Shaping a nanobody against a bacterial DUF2203 family protein

A bulky tryptophan, set in a short loop between two strands, marks the site studied on this bacterial DUF2203 family protein. The rest of the site is largely helical and mixes aliphatic with charged side chains. The binder was a nanobody, numbered here sequentially along its chain. Every structure and every statement about binding below came from computational prediction, not from measurement.

Target sequence: MPRDALRWTIETAHAMLPEIRTRTAAAVSAAVRTLSERAGAEDSEHAAIDARLRAEIGRWTREMEALGVEVKGLWLVDFDNGSGYFCWKWPEEHLGWYHGYEDGFSGRVPIQ

Starting nanobody: EVQLVESGGGLVQAGGSLRLSCVASGIIFGDGIMAWYRQPPGNERDWVATILMEYTVYADSVKGRFTVSRDNAKNTLYLQMNSLEPEDTATYYCWDIDTDIWGQGTLVTVSS

In the starting model, the nanobody's CDR2 lay against target V28, A31, V32, L35, R38 and W75. Framework Y37 hydrogen-bonded to target R38 and D50, and framework W47 rested on target R38 and H46. I33 of CDR1 met target L53 and I57, while I97 and D100 of CDR3 engaged target R54. Each variant was made from, and compared with, the best design at that point, called the working design.

(1) I97F, in CDR3, was predicted to stabilize the complex. The isoleucine had touched only target R54. The phenylalanine kept that contact and its backbone hydrogen bond and also reached target D50 and L53. The broader ring probably covered more of the helix, outweighing the loss of the hydrogen bond from binder Y37 to target D50. This variant became the working design.

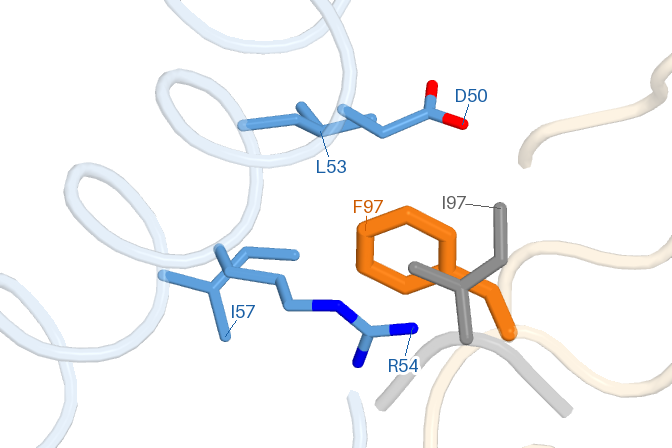
I97F beside target D50, L53, R54 and I57, with the old side chain in gray, the new one in orange and target residues in blue. Only one of the repeated predictions is pictured each time, with dashes for its possible hydrogen bonds; the text follows the consensus of the predictions, so the two can differ.

(2) D31L, in CDR1, underperformed in silico and was dropped. The aspartate had formed a salt bridge with target K89, whereas the leucine made nonpolar contact with K89, L74 and L76. Binder I28 gained target L76, but binder M53 lost target V28. In this setting, the new packing apparently did not repay what was lost.

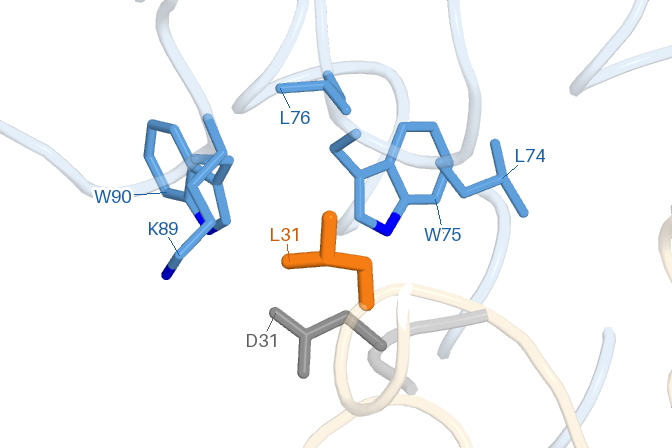
D31L with target L74, W75, L76, K89 and W90.

(3) F29N, also in CDR1, was predicted to destabilize the complex greatly and was discarded. The phenylalanine had rested against target F105, and with asparagine the nanobody could not be placed reliably. A small polar amide may have been a poor partner for that ring, or may have altered the loop's shape.

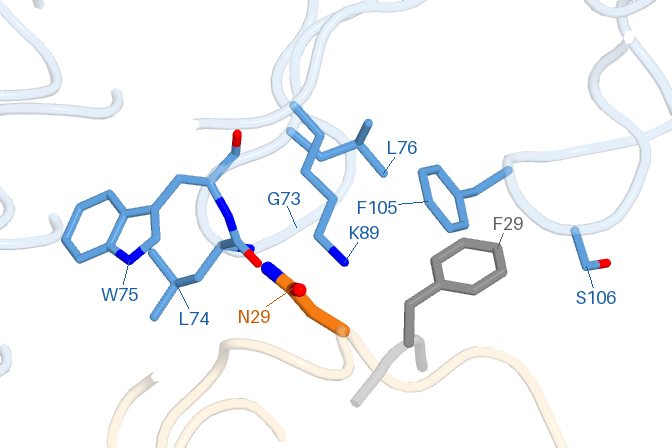
F29N laid onto the earlier design's pose, near target L74, L76, K89 and F105.

(4) With F29L, D31N and G32S in CDR1 and Y55F in CDR2, the modelled interaction got weaker. Binder L29 no longer held target F105, and neutral N31 gave up the salt bridge to target K89. Binder S32 only grazed target L74, as glycine had, and F55 kept the tyrosine's contacts, while M53 lost target W75. No single mutation could be blamed, and none was kept.

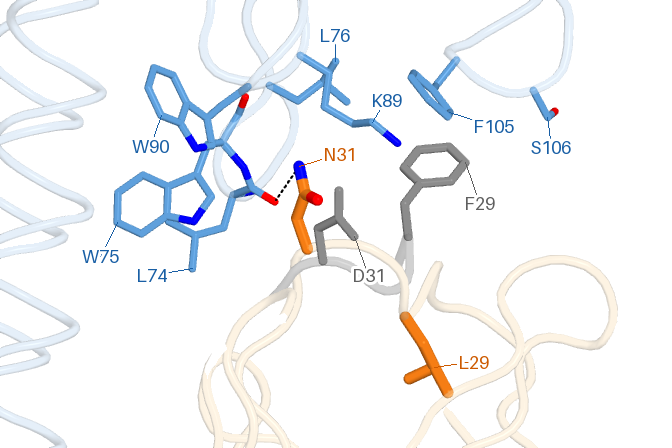
D31N and F29L with target L74, W75, K89 and F105.

(5) Y55R, in CDR2, left the modelled interaction essentially unchanged and was not adopted. The tyrosine had lain across target V32, L35 and S36, and the arginine touched only V32. The ring's wider coverage therefore seemed to contribute little.

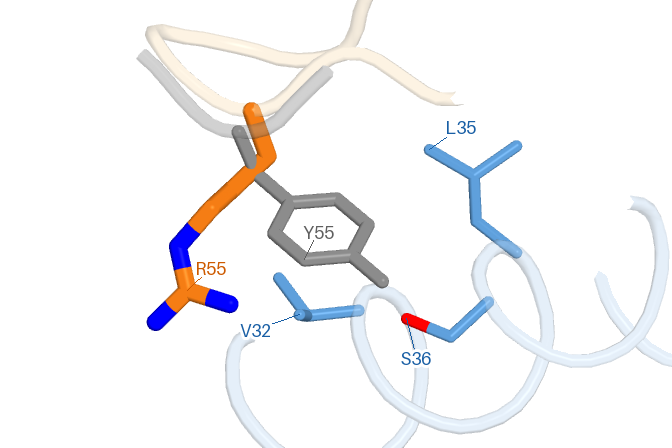
Y55R facing target V32, L35 and S36.

(6) F97Y was expected to hurt severely and was rejected. The CDR3 phenylalanine had sat against target D50, L53 and R54, but the tyrosine variant yielded no dependable binding geometry. The added hydroxyl may have been hard to accommodate at the ring's tip, although no contacts were available to test that idea.

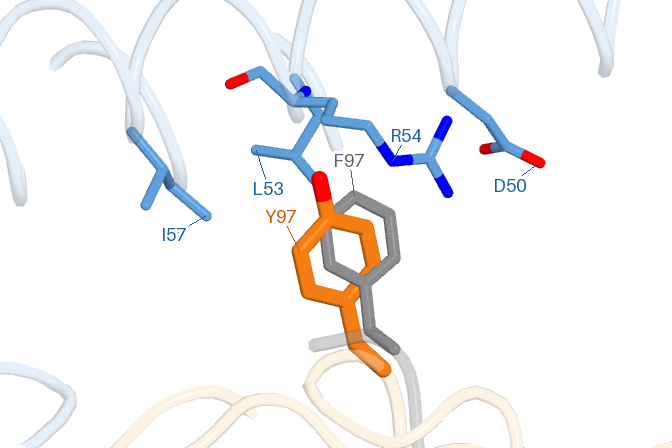
F97Y with target D50, L53, R54 and I57.

(7) D31W underperformed by a wide margin in silico and was set aside. The salt bridge to target K89 disappeared, and the tryptophan merely brushed target L74. Binder M53 also lost target V28. The rigid indole seemed unable to settle here, leaving little in place of the charge pair.

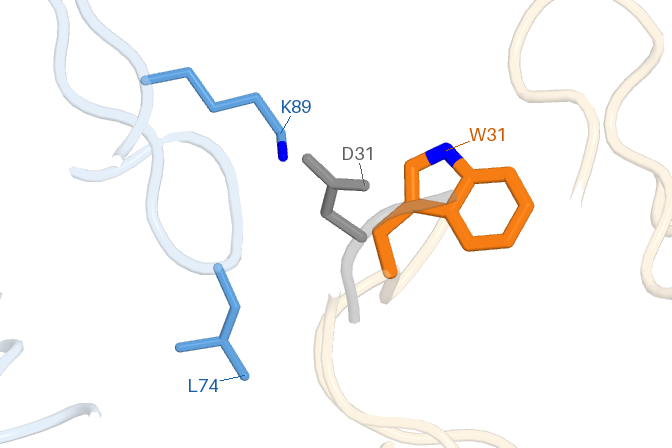
D31W near target L74 and K89.

(8) I33L, Y55L, V57F and F97E, spanning all three CDRs, were together predicted to destabilize the complex greatly. The original residues had covered helical target positions including V32, L35 and L53, and no reliable arrangement remained. A glutamate at binder position 97 might have been repelled by target D50, but its effect was not isolated. The working design stood.

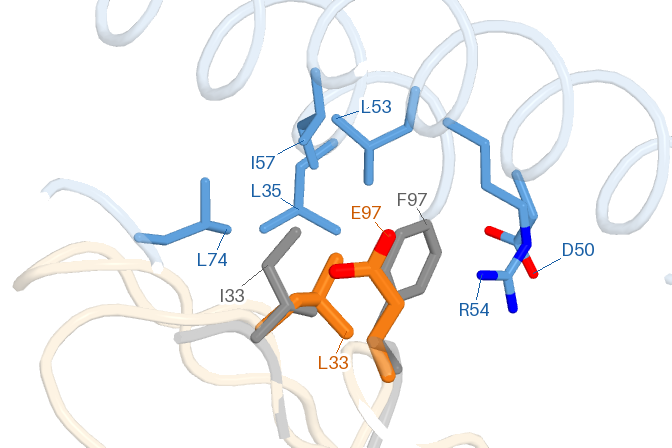
F97E and I33L laid onto the earlier design's pose, with target L35, D50, L53, R54 and I57.

(9) F97W performed on a par with the working design in silico, so phenylalanine stayed. The indole covered target D50, L53 and R54 and extended to I57, but the backbone hydrogen bond to R54 was lost. Target R38 gained contact with binder V57 and lost its hydrogen bond from binder Y37. These changes plausibly cancelled, and bulk alone seemed not to explain the earlier tyrosine result.

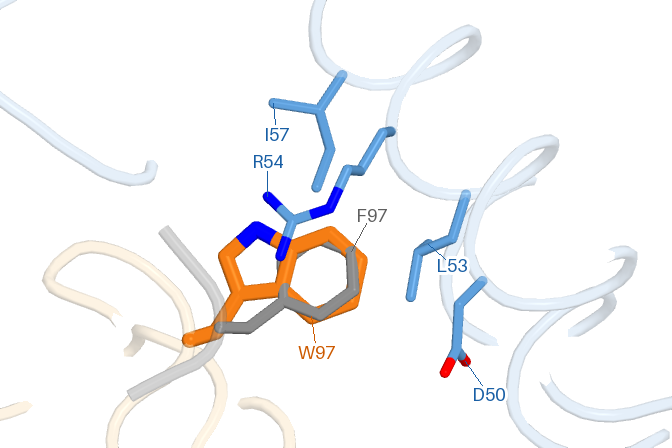
F97W against target D50, L53, R54 and I57.

(10) With D98L, in CDR3, the modelled interaction got much stronger. The aspartate had scarcely reached target R54, whereas the leucine nestled against target I57 and L74, linking the helix to the loop. Binder F29 also gained target K72 and G73. The likely reason was that a poorly paired charge gave way to a hydrophobic side chain suited to this nonpolar patch. The mutation entered the working design.

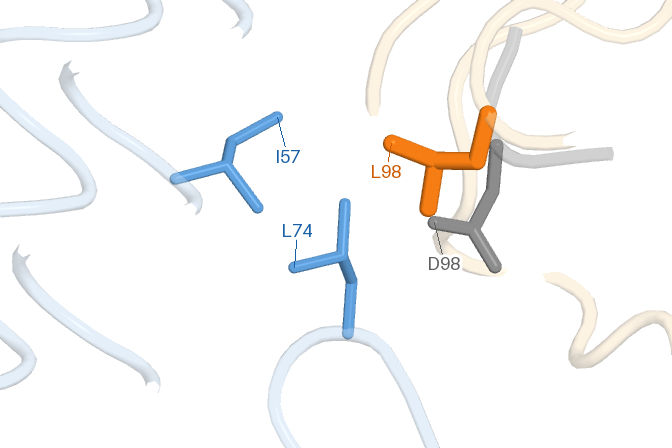
D98L with target I57 and L74.

(11) D31L, retested alongside L98, was expected neither to help nor to hurt and was not kept. The salt bridge to target K89 was lost, and the leucine found no stable partner. Binder L52 and M53 also lost target V32 and V28, respectively. The contacts did not explain why the earlier penalty had vanished.

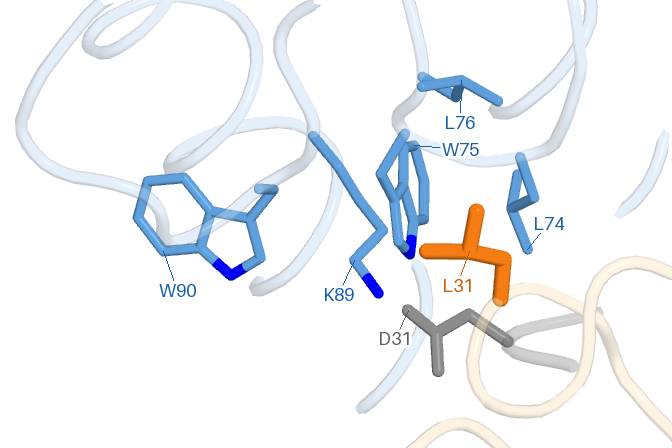
D31L near target L74, W75, L76, K89 and W90.

(12) F29V, D31L and G32T in CDR1, combined with M53D in CDR2, outperformed the working design in silico and replaced it. Binder V29 gave up the phenylalanine's contacts with target K72, G73 and L76. Binder L31 now lay against target G73, L76, K89 and F105 and formed a backbone-to-backbone hydrogen bond with L74, which T32 only skimmed. Binder D53 exchanged methionine's packing on target V28 and W75 for a hydrogen bond to W75 and took over the salt bridge to K89. Elsewhere, binder I28 gained target F105, L52 lost target V32, and framework D46 approached the like-charged target D43. CDR1 appeared to have reseated, but the gain could be credited only to the whole set.

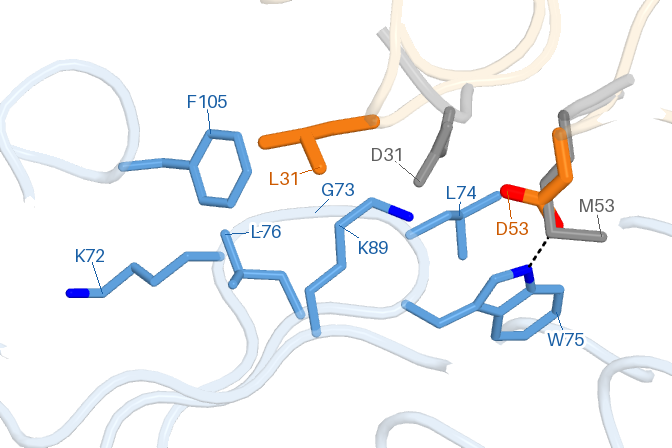
D31L and M53D with target G73, L74, W75, L76, K89 and F105.

(13) L98F made no appreciable difference to the predicted stability, and leucine was retained. The ring met the same target residues, I57 and L74, suggesting that this patch accepted either hydrophobic shape. Binder L31 lost target G73, L52 lost target W75, and D53 lost its salt bridge, all without evident net cost.

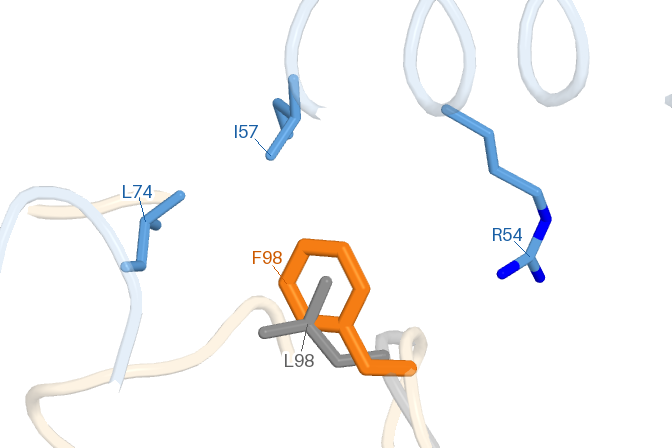
L98F with target R54, I57 and L74.

(14) I28N in CDR1, with Y55F, T56K and V57G in CDR2, left the modelled interaction about as strong as before. Binder N28 loosened its hold on target F105, F55 lost target V32, and K56 stayed free, as the threonine had. Binder G57 gave up target L35 and hardly reached A39. Binder W47 shifted from target R38 to A39, and T50 and L52 also lost packing. These contacts seemed collectively dispensable, but the variant was not carried forward.

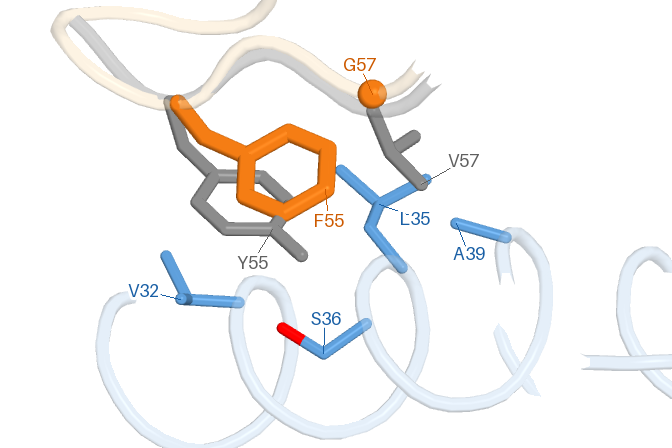
Y55F and V57G beside target V32, L35, S36 and A39.

(15) L31V, I33L, T50Q and L98T were together expected to hurt badly and were discarded. Binder V31 preserved the leucine's contacts, and Q50 in CDR2 added a hydrogen bond to target R38. However, binder L33 slackened against target L53 and L74, T98 let go of target I57 and L74, and Y55 lost target L35 and S36. Thinner hydrophobic packing between helix and loop was a plausible cause, consistent with the effect of D98L alone.

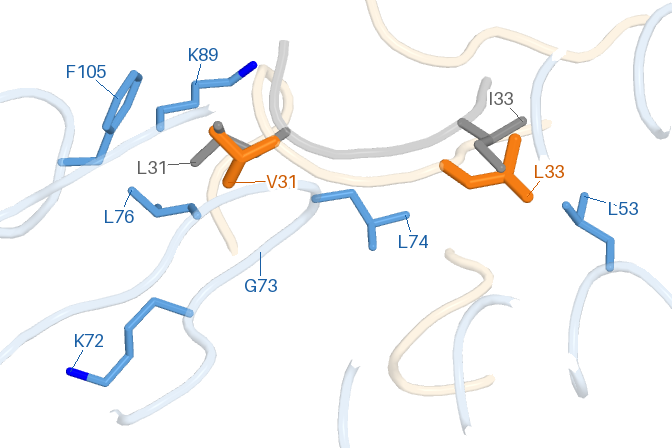
L31V and I33L with target L53, G73, L74, L76, K89 and F105.

(16) L31I, I33P, Y55F and V57I underperformed drastically in silico, leaving the working design in place. The original CDR1 and CDR2 residues had contacted both the target's helical face and its loop, and the variant had no trustworthy placement. Proline might have distorted CDR1 near the backbone hydrogen bond to target L74, though the other mutations could also have contributed.

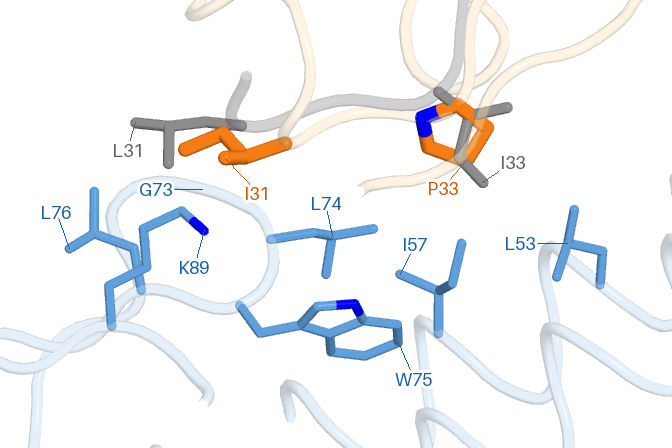
L31I and I33P near target L53, I57, G73, L74, L76 and K89.

(17) D53N was predicted to leave the complex about equally stable and was not adopted. The asparagine kept the hydrogen bond to target W75 but could not form the salt bridge to K89, and packing shifted a little elsewhere. The negative charge at this CDR2 position thus appeared unnecessary.

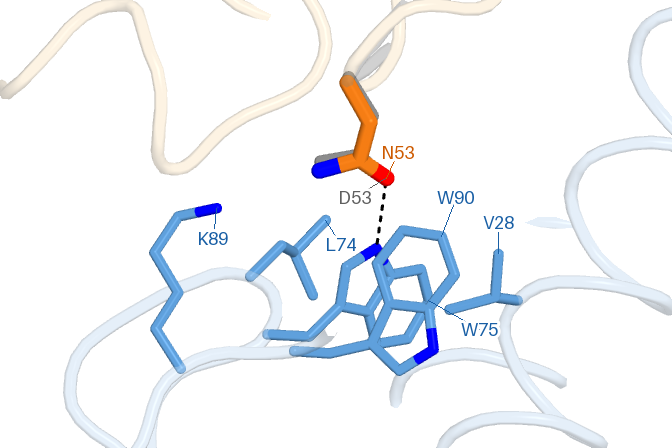
D53N with target V28, L74, W75, K89 and W90.

(18) Y55L matched the working design in silico and was not kept. The leucine retained target V32 and L35 but lost S36. Binder L31 gained packing on target L74, framework D46 moved away from target D43, and the salt bridge from binder D53 lapsed. As with arginine, position 55 seemed not to need a ring.

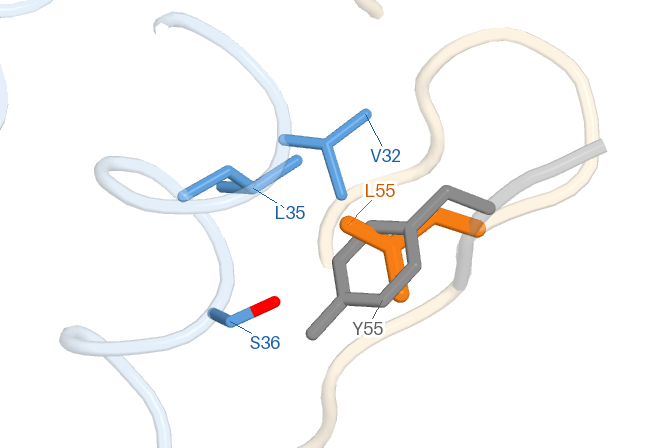
Y55L facing target V32, L35 and S36.

The best design overall was variant 12, carrying F29V, D31L, G32T, M53D, I97F and D98L. It greatly outperformed the starting nanobody in silico, and its interface was modelled with confidence.

Final nanobody: EVQLVESGGGLVQAGGSLRLSCVASGIIVGLTIMAWYRQPPGNERDWVATILDEYTVYADSVKGRFTVSRDNAKNTLYLQMNSLEPEDTATYYCWDFLTDIWGQGTLVTVSS

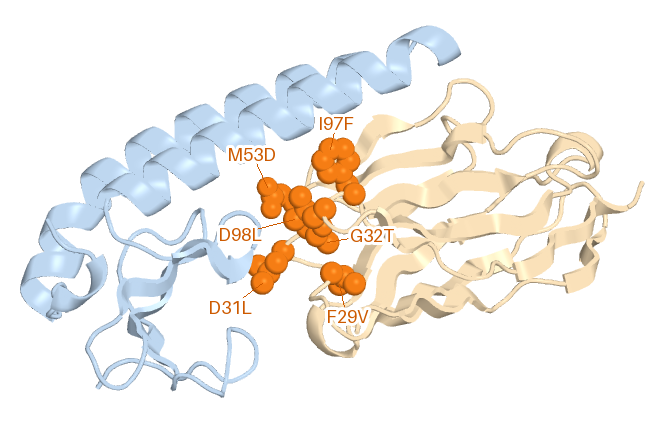
The whole final complex, with the target in pale blue, the binder in pale orange and the side chains that differ from the start as orange spheres.

Above all, the predictions favored hydrophobic coverage of the surface running from target L53 and I57 to L74. Binder position 98 suited leucine or phenylalanine, and position 97 suited phenylalanine or tryptophan against target D50, L53 and R54. Binder I33 bordered the same patch, and every variant replacing it fared poorly, though always with other mutations present. Leucine at binder position 31, against target L76, K89 and F105, was favored only in combination with changes at 29, 32 and 53. Position 53 then accepted aspartate or asparagine as a hydrogen-bond partner for target W75, while position 55 tolerated varied side chains.

The predictions argued against tyrosine at binder position 97 and, in the backgrounds tested, tryptophan at 31 and asparagine at 29. With less certainty, they also disfavored glutamate at 97, proline at 33 and a small polar residue in place of the leucine at 98.